The target is an Smr domain-containing protein from Alphaproteobacteria, possibly just one domain of it. The site is a patch of strands and neighbouring loops, and the binder is a nanobody.

Target sequence: MRKLDLHDLTLEEAYDEFNEFINRAYSDNISKVEVITGKSGQIRREFPYWSENSHQIKYHEMSWHGGSFVIKIEKKF

Starting nanobody: QLQLVESGGGLVQAGGSMRLSCAASRNVSDFIVGWHRQAPGKQRELVAKISSVSTDYADSVKGRFTISRDNTKNTVYLQMNSLKVEDTAVYYCAAFDDRDGEDYWGQGTQVTVSS

Backbone model:
């Protein structure tokens, strides 16, 4: 599973990296990816909104530890 | 890398108590550490987790189970009181740290609660 680690980035950097990562995964027809946001902080709090606003994301689930999200990517047609 | 070894499982009668230990190969004070269990034919479920700032429990074990940590021994405990037959499962220790980005899992310890 492809992973993106955002936990030490600024909010602006994390958002840009997130969008680029999702776009690449969509273009490559990757079904699921993991995004590491950290256990707390602003990126962790903002991530659900970023995910819900992406047309390329079908759904997301928080991992048991709360430090990452597993994301289902929409199929490219 | 991080190795986790569970111990303390075995056979216990309903209403009894048991303490599980998860020995870590290095310091895990900055990790989120959790106890999970898997009963036969069921999915693995989170039972309890501990971080540097909080603990959290599954509803099915609240008030009966307590997670705790001794950082001087690199060990996390699960104290299980008022055990029920439905607590029968293999119990796994897991750990996560942002820097590693990986989940680490132990091999598990069997807990069997007899009626």
């Amino acid at each position: 599973m492809r992973k993106l680690d955002l936990h030490d980035l600024t909010l602006e950097e994390a958002y840009d990296e997130f969008n680029e990562f999702i776009n690449r995964a969509y273009s490559d027809n990757i079904s699921k990816v993991e995004v590491i946001t950290g256990k707390s902080g602003q990126i962790r709090r903002e991530f659900p909104y970023w995910s819900e606003n992406s047309h390329q994301i079908k759904y997301h689930e928080m991992s048991w530890h709360g430090g990452s999200f597993v994301i289902k990517i929409e199929k490219k047609f | 890398q991080l190795q986790l070894v569970e111990s303390g499982g075995g056979l216990v009668q309903a209403g009894g108590s048991m303490r599980l230990s998860c020995a870590a190969s290095r310091n895990v004070s900055d990790f989120i550490v959790g106890w999970h269990r898997q009963a036969p034919g069921k999915q693995r479920e989170l039972v309890a987790k501990i971080s540097s700032v909080s603990t959290d429990y599954a509803d099915s074990v609240k008030g009966r189970f307590t997670i705790s940590r001794d950082n001087t021994k690199n060990t996390v405990y699960l104290q299980m009181n008022s055990l029920k037959v439905e607590d029968t499962a293999v119990y796994y220790c897991a750990a996560f740290d942002d820097r590693d980005g990986e989940d680490y899992w132990g091999q598990g310890t069997q807990v069997t609660v007899s009626s």

On the target, the strands supply Asp5, Glu34 and Ile36, and the loops supply His7, Gly38, Lys39, Trp64, His65 and Gly67. Numbering runs sequentially along each chain, not by an antibody scheme. Every replacement is in the nanobody, whose binding loops are CDR1, CDR2 and CDR3.

All structures and outcomes here are computed, and none is confirmed by experiment. Each candidate is built from and compared with the baseline, the best design so far.

## Candidate 1: leucine at 98

What happens when D98L swaps an acid in CDR3 for a hydrophobic side chain of similar shape?

Prediction: The modelled interface holds about level. Binder Asp98 lies against target His7, Gly38 and Lys39 and hydrogen-bonds to the Lys39 backbone. Leucine gives up that bond and rests on target Gly38 and Gly67, so nonpolar contact may offset the polar loss. The baseline stays.

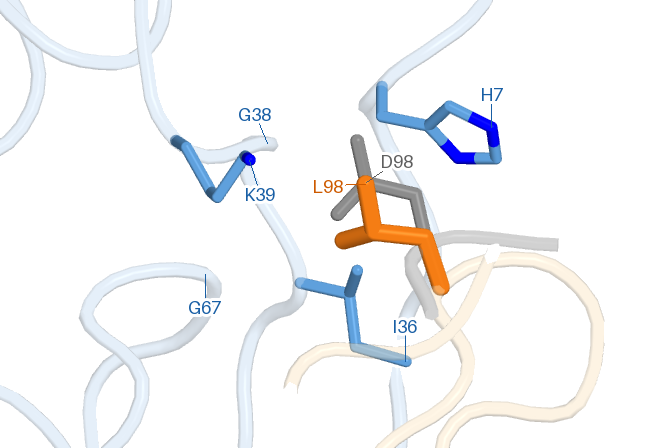
D98L is shown with the old side chain in gray, the new one in orange, and target residues including His7, Gly38, Lys39 and Gly67 in blue. In every panel, a dashed line is a polar contact in that particular model; the text counts only contacts that most of the models share.

## Candidate 2: along CDR3

How does CDR3 take F96Y, E102P and D103E together?

Prediction: This candidate is predicted to bind far worse and is dropped. In the baseline, binder Phe96 covers target His65 and Gly67, binder Glu102 forms a salt bridge with target Lys3, and binder Asp103 hydrogen-bonds to target Trp64 and His65. The variant cannot be placed reliably, so contacts cannot identify the cause.

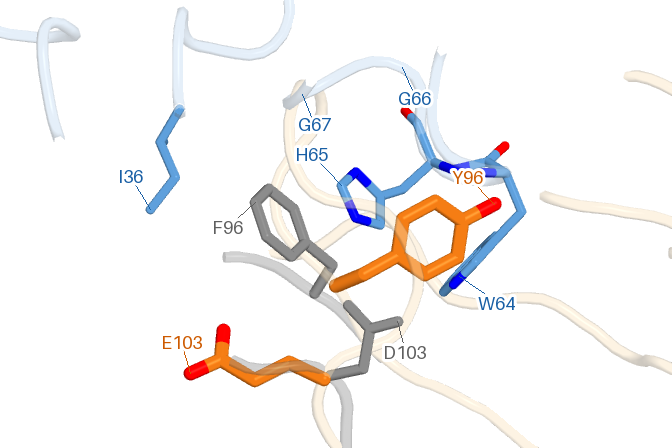
D103E and F96Y are laid onto the earlier design's pose, beside target Trp64, His65 and Gly67.

## Candidate 3: isoleucine at 96

What does F96I, a branched chain in place of a ring, do in CDR3?

Prediction: Predicted affinity decreases, and phenylalanine stays. No dependable pose emerges, but a flat ring plausibly fits target His65 and Gly67 better than isoleucine does.

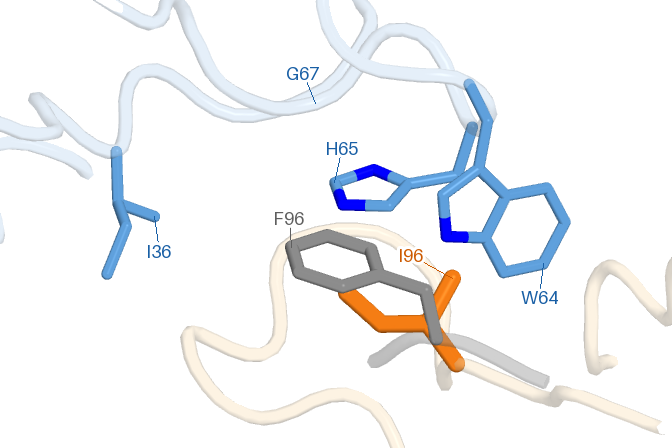
F96I appears with target Ile36, Trp64, His65 and Gly67.

## Candidate 4: CDR1 with CDR3

What follows from D30W and I32Q in CDR1, with D98T in CDR3?

Prediction: The modelled interface deteriorates sharply, so none is kept. All the original residues touch target Lys39, and binder Ile32 also meets target Trp64 and His65. Disturbing that cluster may be costly, though the new arrangement is too uncertain to read.

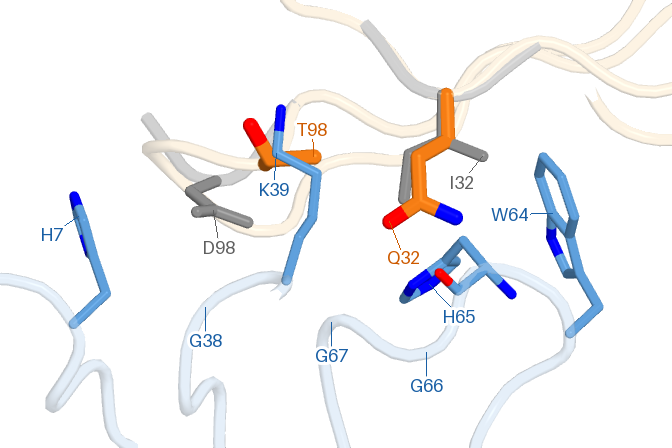
D98T and I32Q are superimposed on the earlier pose, near target Gly38, Lys39, Trp64 and His65.

## Candidate 5: tryptophan at 96

How does a larger ring in CDR3, F96W, compare?

Prediction: It is expected to help, and this becomes the baseline. Binder Trp96 keeps phenylalanine's contacts with target His65 and Gly67, extends to target Ile36 and Trp64, and hydrogen-bonds to His65, while binder Asp103 loses its bond to that histidine. The broader indole ring, with its NH donor, probably fills this surface more completely.

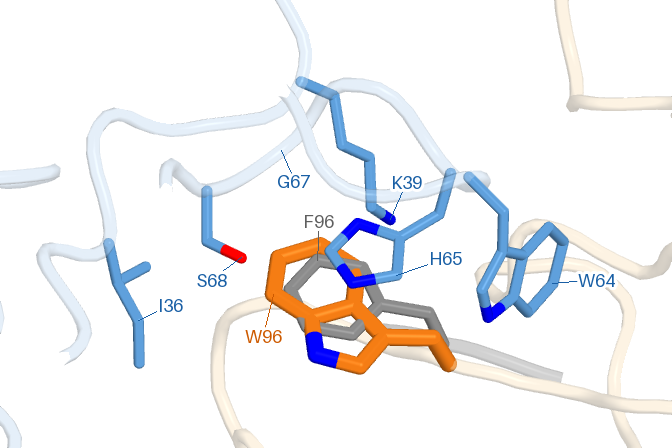
F96W is drawn among target Ile36, Trp64, His65 and Gly67.

## Candidate 6: a change in each loop

Where do F31L in CDR1, S51D in CDR2 and D103E in CDR3 lead?

Prediction: The modelled interface improves, and all three carry forward. Binder Asp51 forms a salt bridge with target Lys39, where serine had no stable partner, while binder Leu31 loses phenylalanine's faint touch on that lysine. Binder Glu103 keeps the hydrogen bond to target Trp64 but approaches the like charge of target Glu34.

Elsewhere, framework Leu46 settles against target Trp64 and the backbone of binder Arg99 bonds to target His7, while binder Trp96 loses its Trp64 contact and His65 bond. The salt bridge is a plausible contributor, but it is not tested alone.

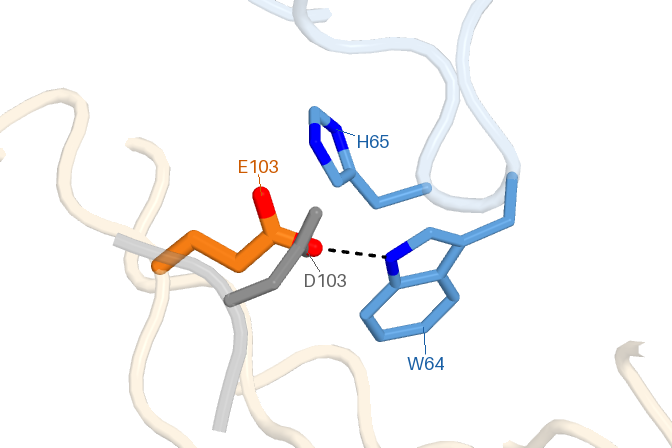
D103E sits beside target Trp64 and His65.

## Candidate 7: threonine at 56

What comes of removing a CDR2 charge with D56T?

Prediction: Predicted affinity is essentially unchanged, and the baseline stands. Neither side chain makes lasting contact with the target, which probably explains the indifference.

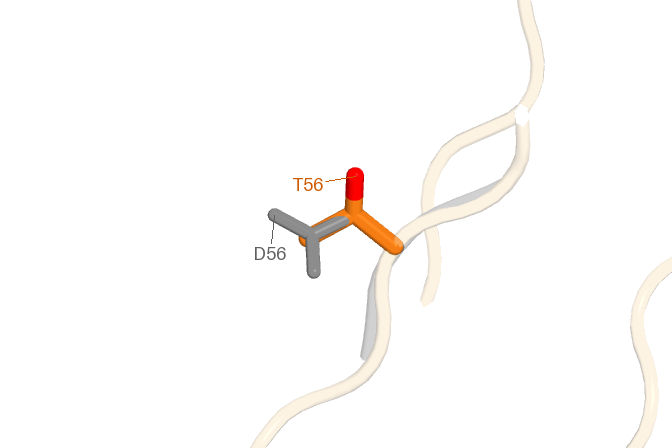
D56T is shown with no target residue near enough to draw.

## Candidate 8: polar side chains in CDR3

How do W96Y, R99N and D100S fare together?

Prediction: They are predicted to impair binding and are set aside. Binder Tyr96 gains contact with target Trp64 and a hydrogen bond to the target Gly67 backbone, but no longer reaches target Ile36. Binder Asn99 preserves the backbone bond to target His7, and Ser100 stays as peripheral as the aspartate. Suspicion therefore falls on position 96, without proof.

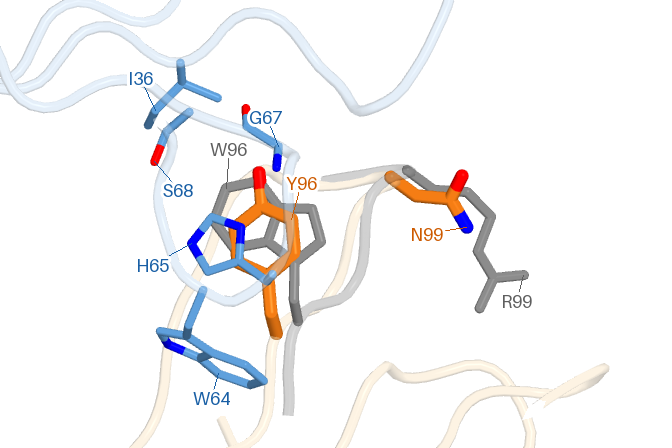
W96Y and R99N appear with target Ile36, Trp64, His65 and Gly67.

## Candidate 9: positions 34 and 98

What if G34S in CDR1 accompanies D98F in CDR3?

Prediction: Predicted affinity decreases steeply, and the baseline stays. Binder Ser34 presses on target Trp64, which glycine only grazes. Binder Phe98 lies against target His7, abandoning aspartate's contacts with target Gly38 and Lys39, including the backbone bond. Framework Leu46 also leaves target Trp64, suggesting that the added bulk shifts the binder.

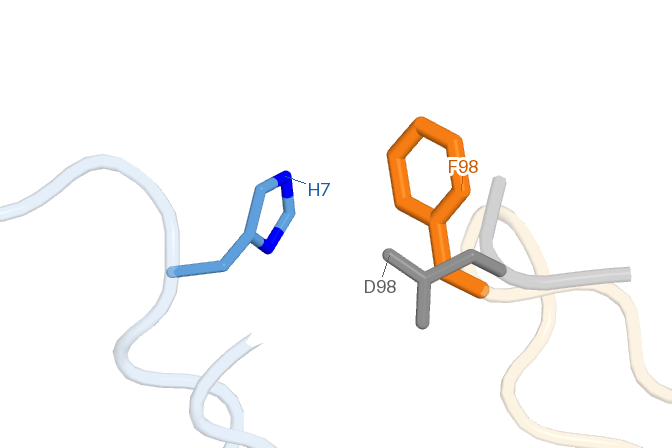
D98F is shown near target His7, with the old binder laid onto the new pose.

## Candidate 10: positions 95 and 98

Do A95L and D98N change how CDR3 performs?

Prediction: The pair is expected to hurt and is not kept. Binder position 95 only skims target Trp64 either way. Binder Asn98 retains the bond to the target Lys39 backbone but loses contact with target Gly38. Lost charge is an incomplete explanation, since neutral leucine is tolerated at 98 in the starting design, and the bulkier Leu95 may also matter.

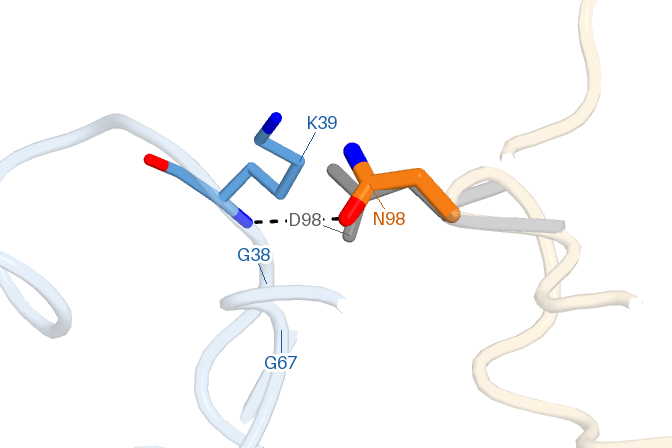
D98N is drawn beside target Gly38, Lys39 and Gly67.

## Candidate 11: added aromatic rings

What do I32W and G34Y in CDR1, with G101Y in CDR3, bring?

Prediction: The modelled interface deteriorates greatly, and all are discarded. Where the glycines make little contact, binder Tyr34 meets target Trp64 and His65, and binder Tyr101 covers target His7, Ile36 and Gly38. However, binder Trp32 loses isoleucine's contact with target His65, and binder Leu46 and Lys49 both let go of target Trp64. Crowding around that tryptophan may outweigh the new contacts.

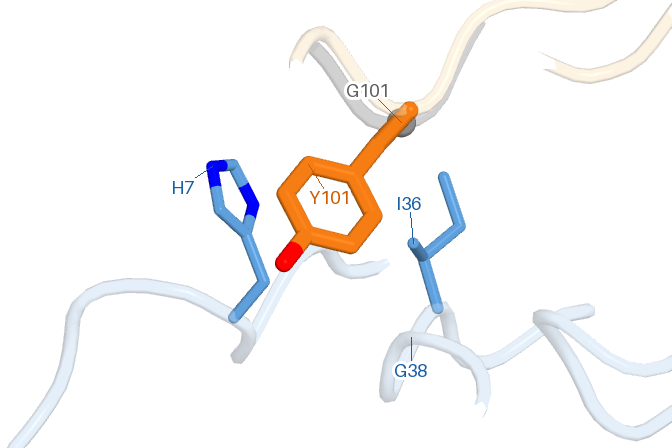
G101Y appears with target His7, Ile36 and Gly38.

## Candidate 12: tyrosine at 96

What does W96Y do on its own?

Prediction: The nanobody is predicted to bind worse, so Trp96 remains. Tyrosine again bonds to the target Gly67 backbone and misses target Ile36, while binder Glu103 switches its hydrogen bond from target Trp64 to His65. The new backbone bond apparently cannot make up for the indole's reach.

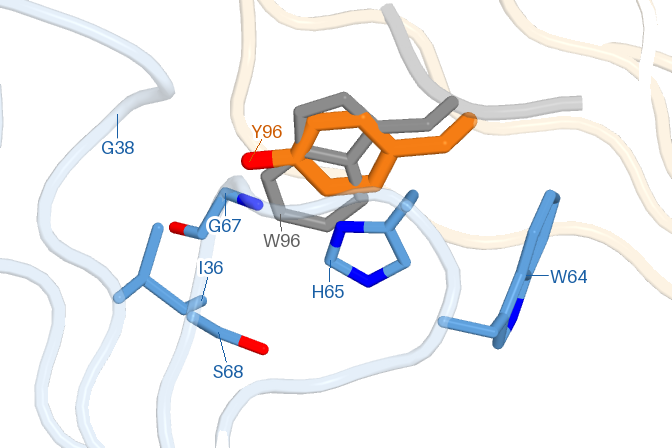
W96Y is shown among target Ile36, Trp64, His65 and Gly67.

## Candidate 13: positions 31, 96 and 103

What happens when L31F, W96F and E103D restore starting residues, leaving only Asp51 changed?

Prediction: A large decrease in predicted affinity follows, and the baseline holds. Binder Phe96 touches target Trp64 and His65 but loses Ile36 and Gly67. Binder Asp103 bonds to target His65 instead of Trp64, and position 31 has no persistent contact either way. Asp51 alone evidently cannot sustain the earlier gains.

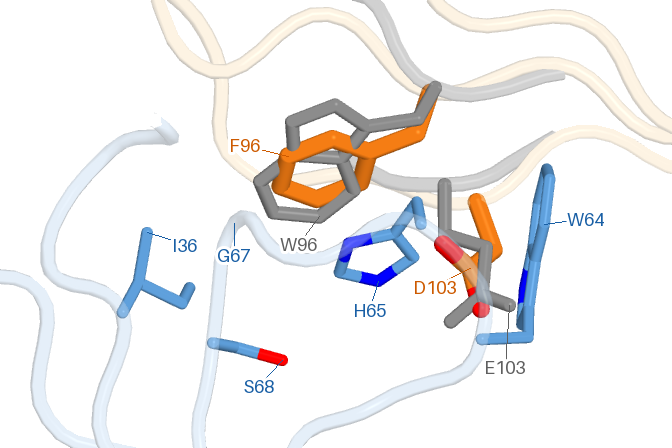
W96F and E103D are drawn with target Ile36, Trp64, His65 and Gly67.

## Candidate 14: the charge of CDR3

How does a less acidic loop, made by D100T and E102K, compare?

Prediction: It is predicted to bind better and becomes the baseline. Binder Thr100, like the aspartate, only brushes target Asp5 and His7, and neither residue at 102 holds a steady contact. Binder Trp96 regains contact with target Trp64, but direct contacts explain little. Weaker repulsion from target Asp5 is one possibility.

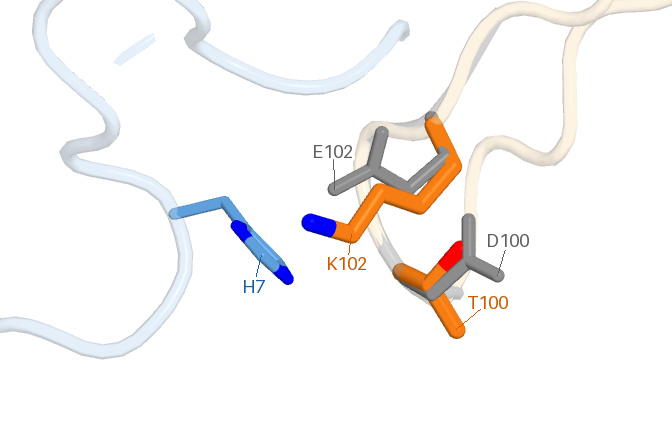
D100T and E102K appear with target His7.

## Candidate 15: positions 30, 32 and 101

What results from D30N and I32V in CDR1, with G101M in CDR3?

Prediction: Predicted affinity increases, and all three enter the baseline. Binder Met101 spreads over target His7, Ile36 and Gly38, which glycine leaves mostly uncovered. Binder Val32 keeps isoleucine's contacts with target Lys39, Trp64 and His65, and position 30 remains unengaged. The salt bridge from binder Asp51 to target Lys39 appears again, while binder Arg99 loses its bond to target His7. Methionine's flexible, nonpolar chain is a likely contributor, though it is not isolated.

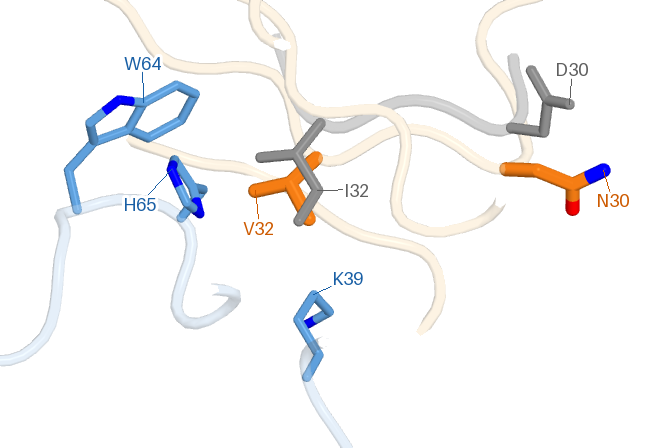
I32V and D30N are shown with target Lys39, Trp64 and His65.

## Candidate 16: positions 32, 96 and 101

How does V32I in CDR1 combine with W96Y and M101G in CDR3?

Prediction: The combination is expected to hurt badly and is not adopted. Binder Ile32 touches the same residues as valine, but Tyr96 loses target Ile36, and Gly101 largely uncovers target His7, Ile36 and Gly38. Binder Asp51 also loses its salt bridge. Exposing the surface around target Ile36 plausibly accounts for much of the decline.

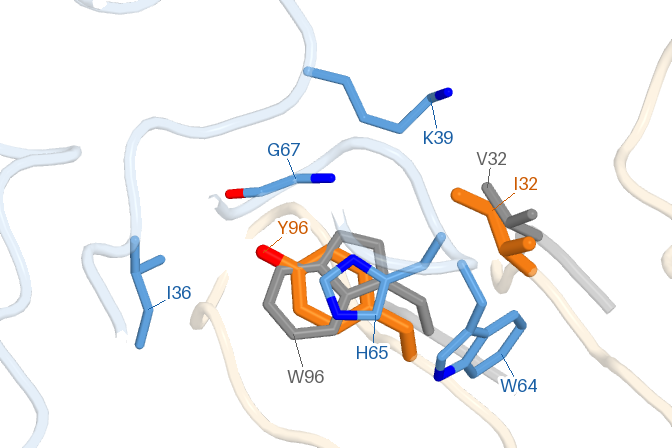
W96Y and V32I appear among target Ile36, Lys39, Trp64, His65 and Gly67.

## What this target wants

The best design is candidate 15, which has a confidently modelled interface and is predicted to bind far better than the start. It carries D30N, F31L, I32V, S51D, F96W, D100T, G101M, E102K and D103E.

Final sequence: QLQLVESGGGLVQAGGSMRLSCAASRNVSNLVVGWHRQAPGKQRELVAKIDSVSTDYADSVKGRFTISRDNTKNTVYLQMNSLKVEDTAVYYCAAWDDRTMKEYWGQGTQVTVSS

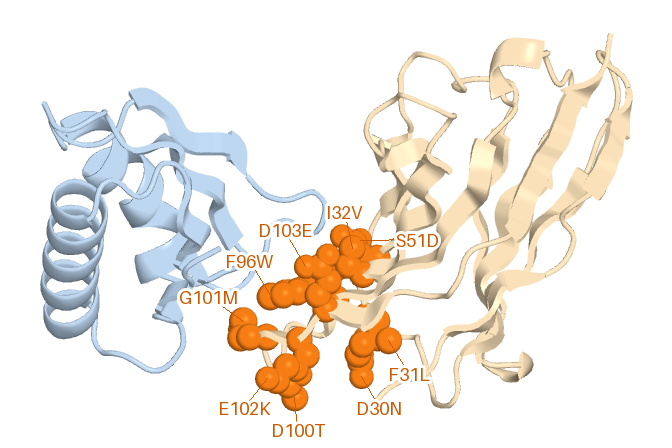
The final complex shows the target in pale blue and the binder in pale orange, with side chains that differ from the start as orange spheres.

The predictions most clearly favor tryptophan at binder position 96, spanning target Ile36, His65 and Gly67. On evidence from grouped replacements, they also favor methionine at 101 over target His7, Ile36 and Gly38, a compact hydrophobic residue at 32, and fewer acids at 100 and 102.

In the favored model, target Lys39 pairs with an acid at binder position 51 and offers its backbone to binder Asp98, although leucine at 98 is about equal in the starting design. Target Trp64 rests against binder Val32, His36, Leu46 and Ala94, with hydrogen bonds to binder Lys49 and Glu103.

The predictions disfavor smaller rings or isoleucine at 96, and combinations that enlarge Gly34 or put glutamine or tryptophan at 32. Overall, they favor covering the surface around target Ile36 while preserving the fit around target Trp64 and Lys39.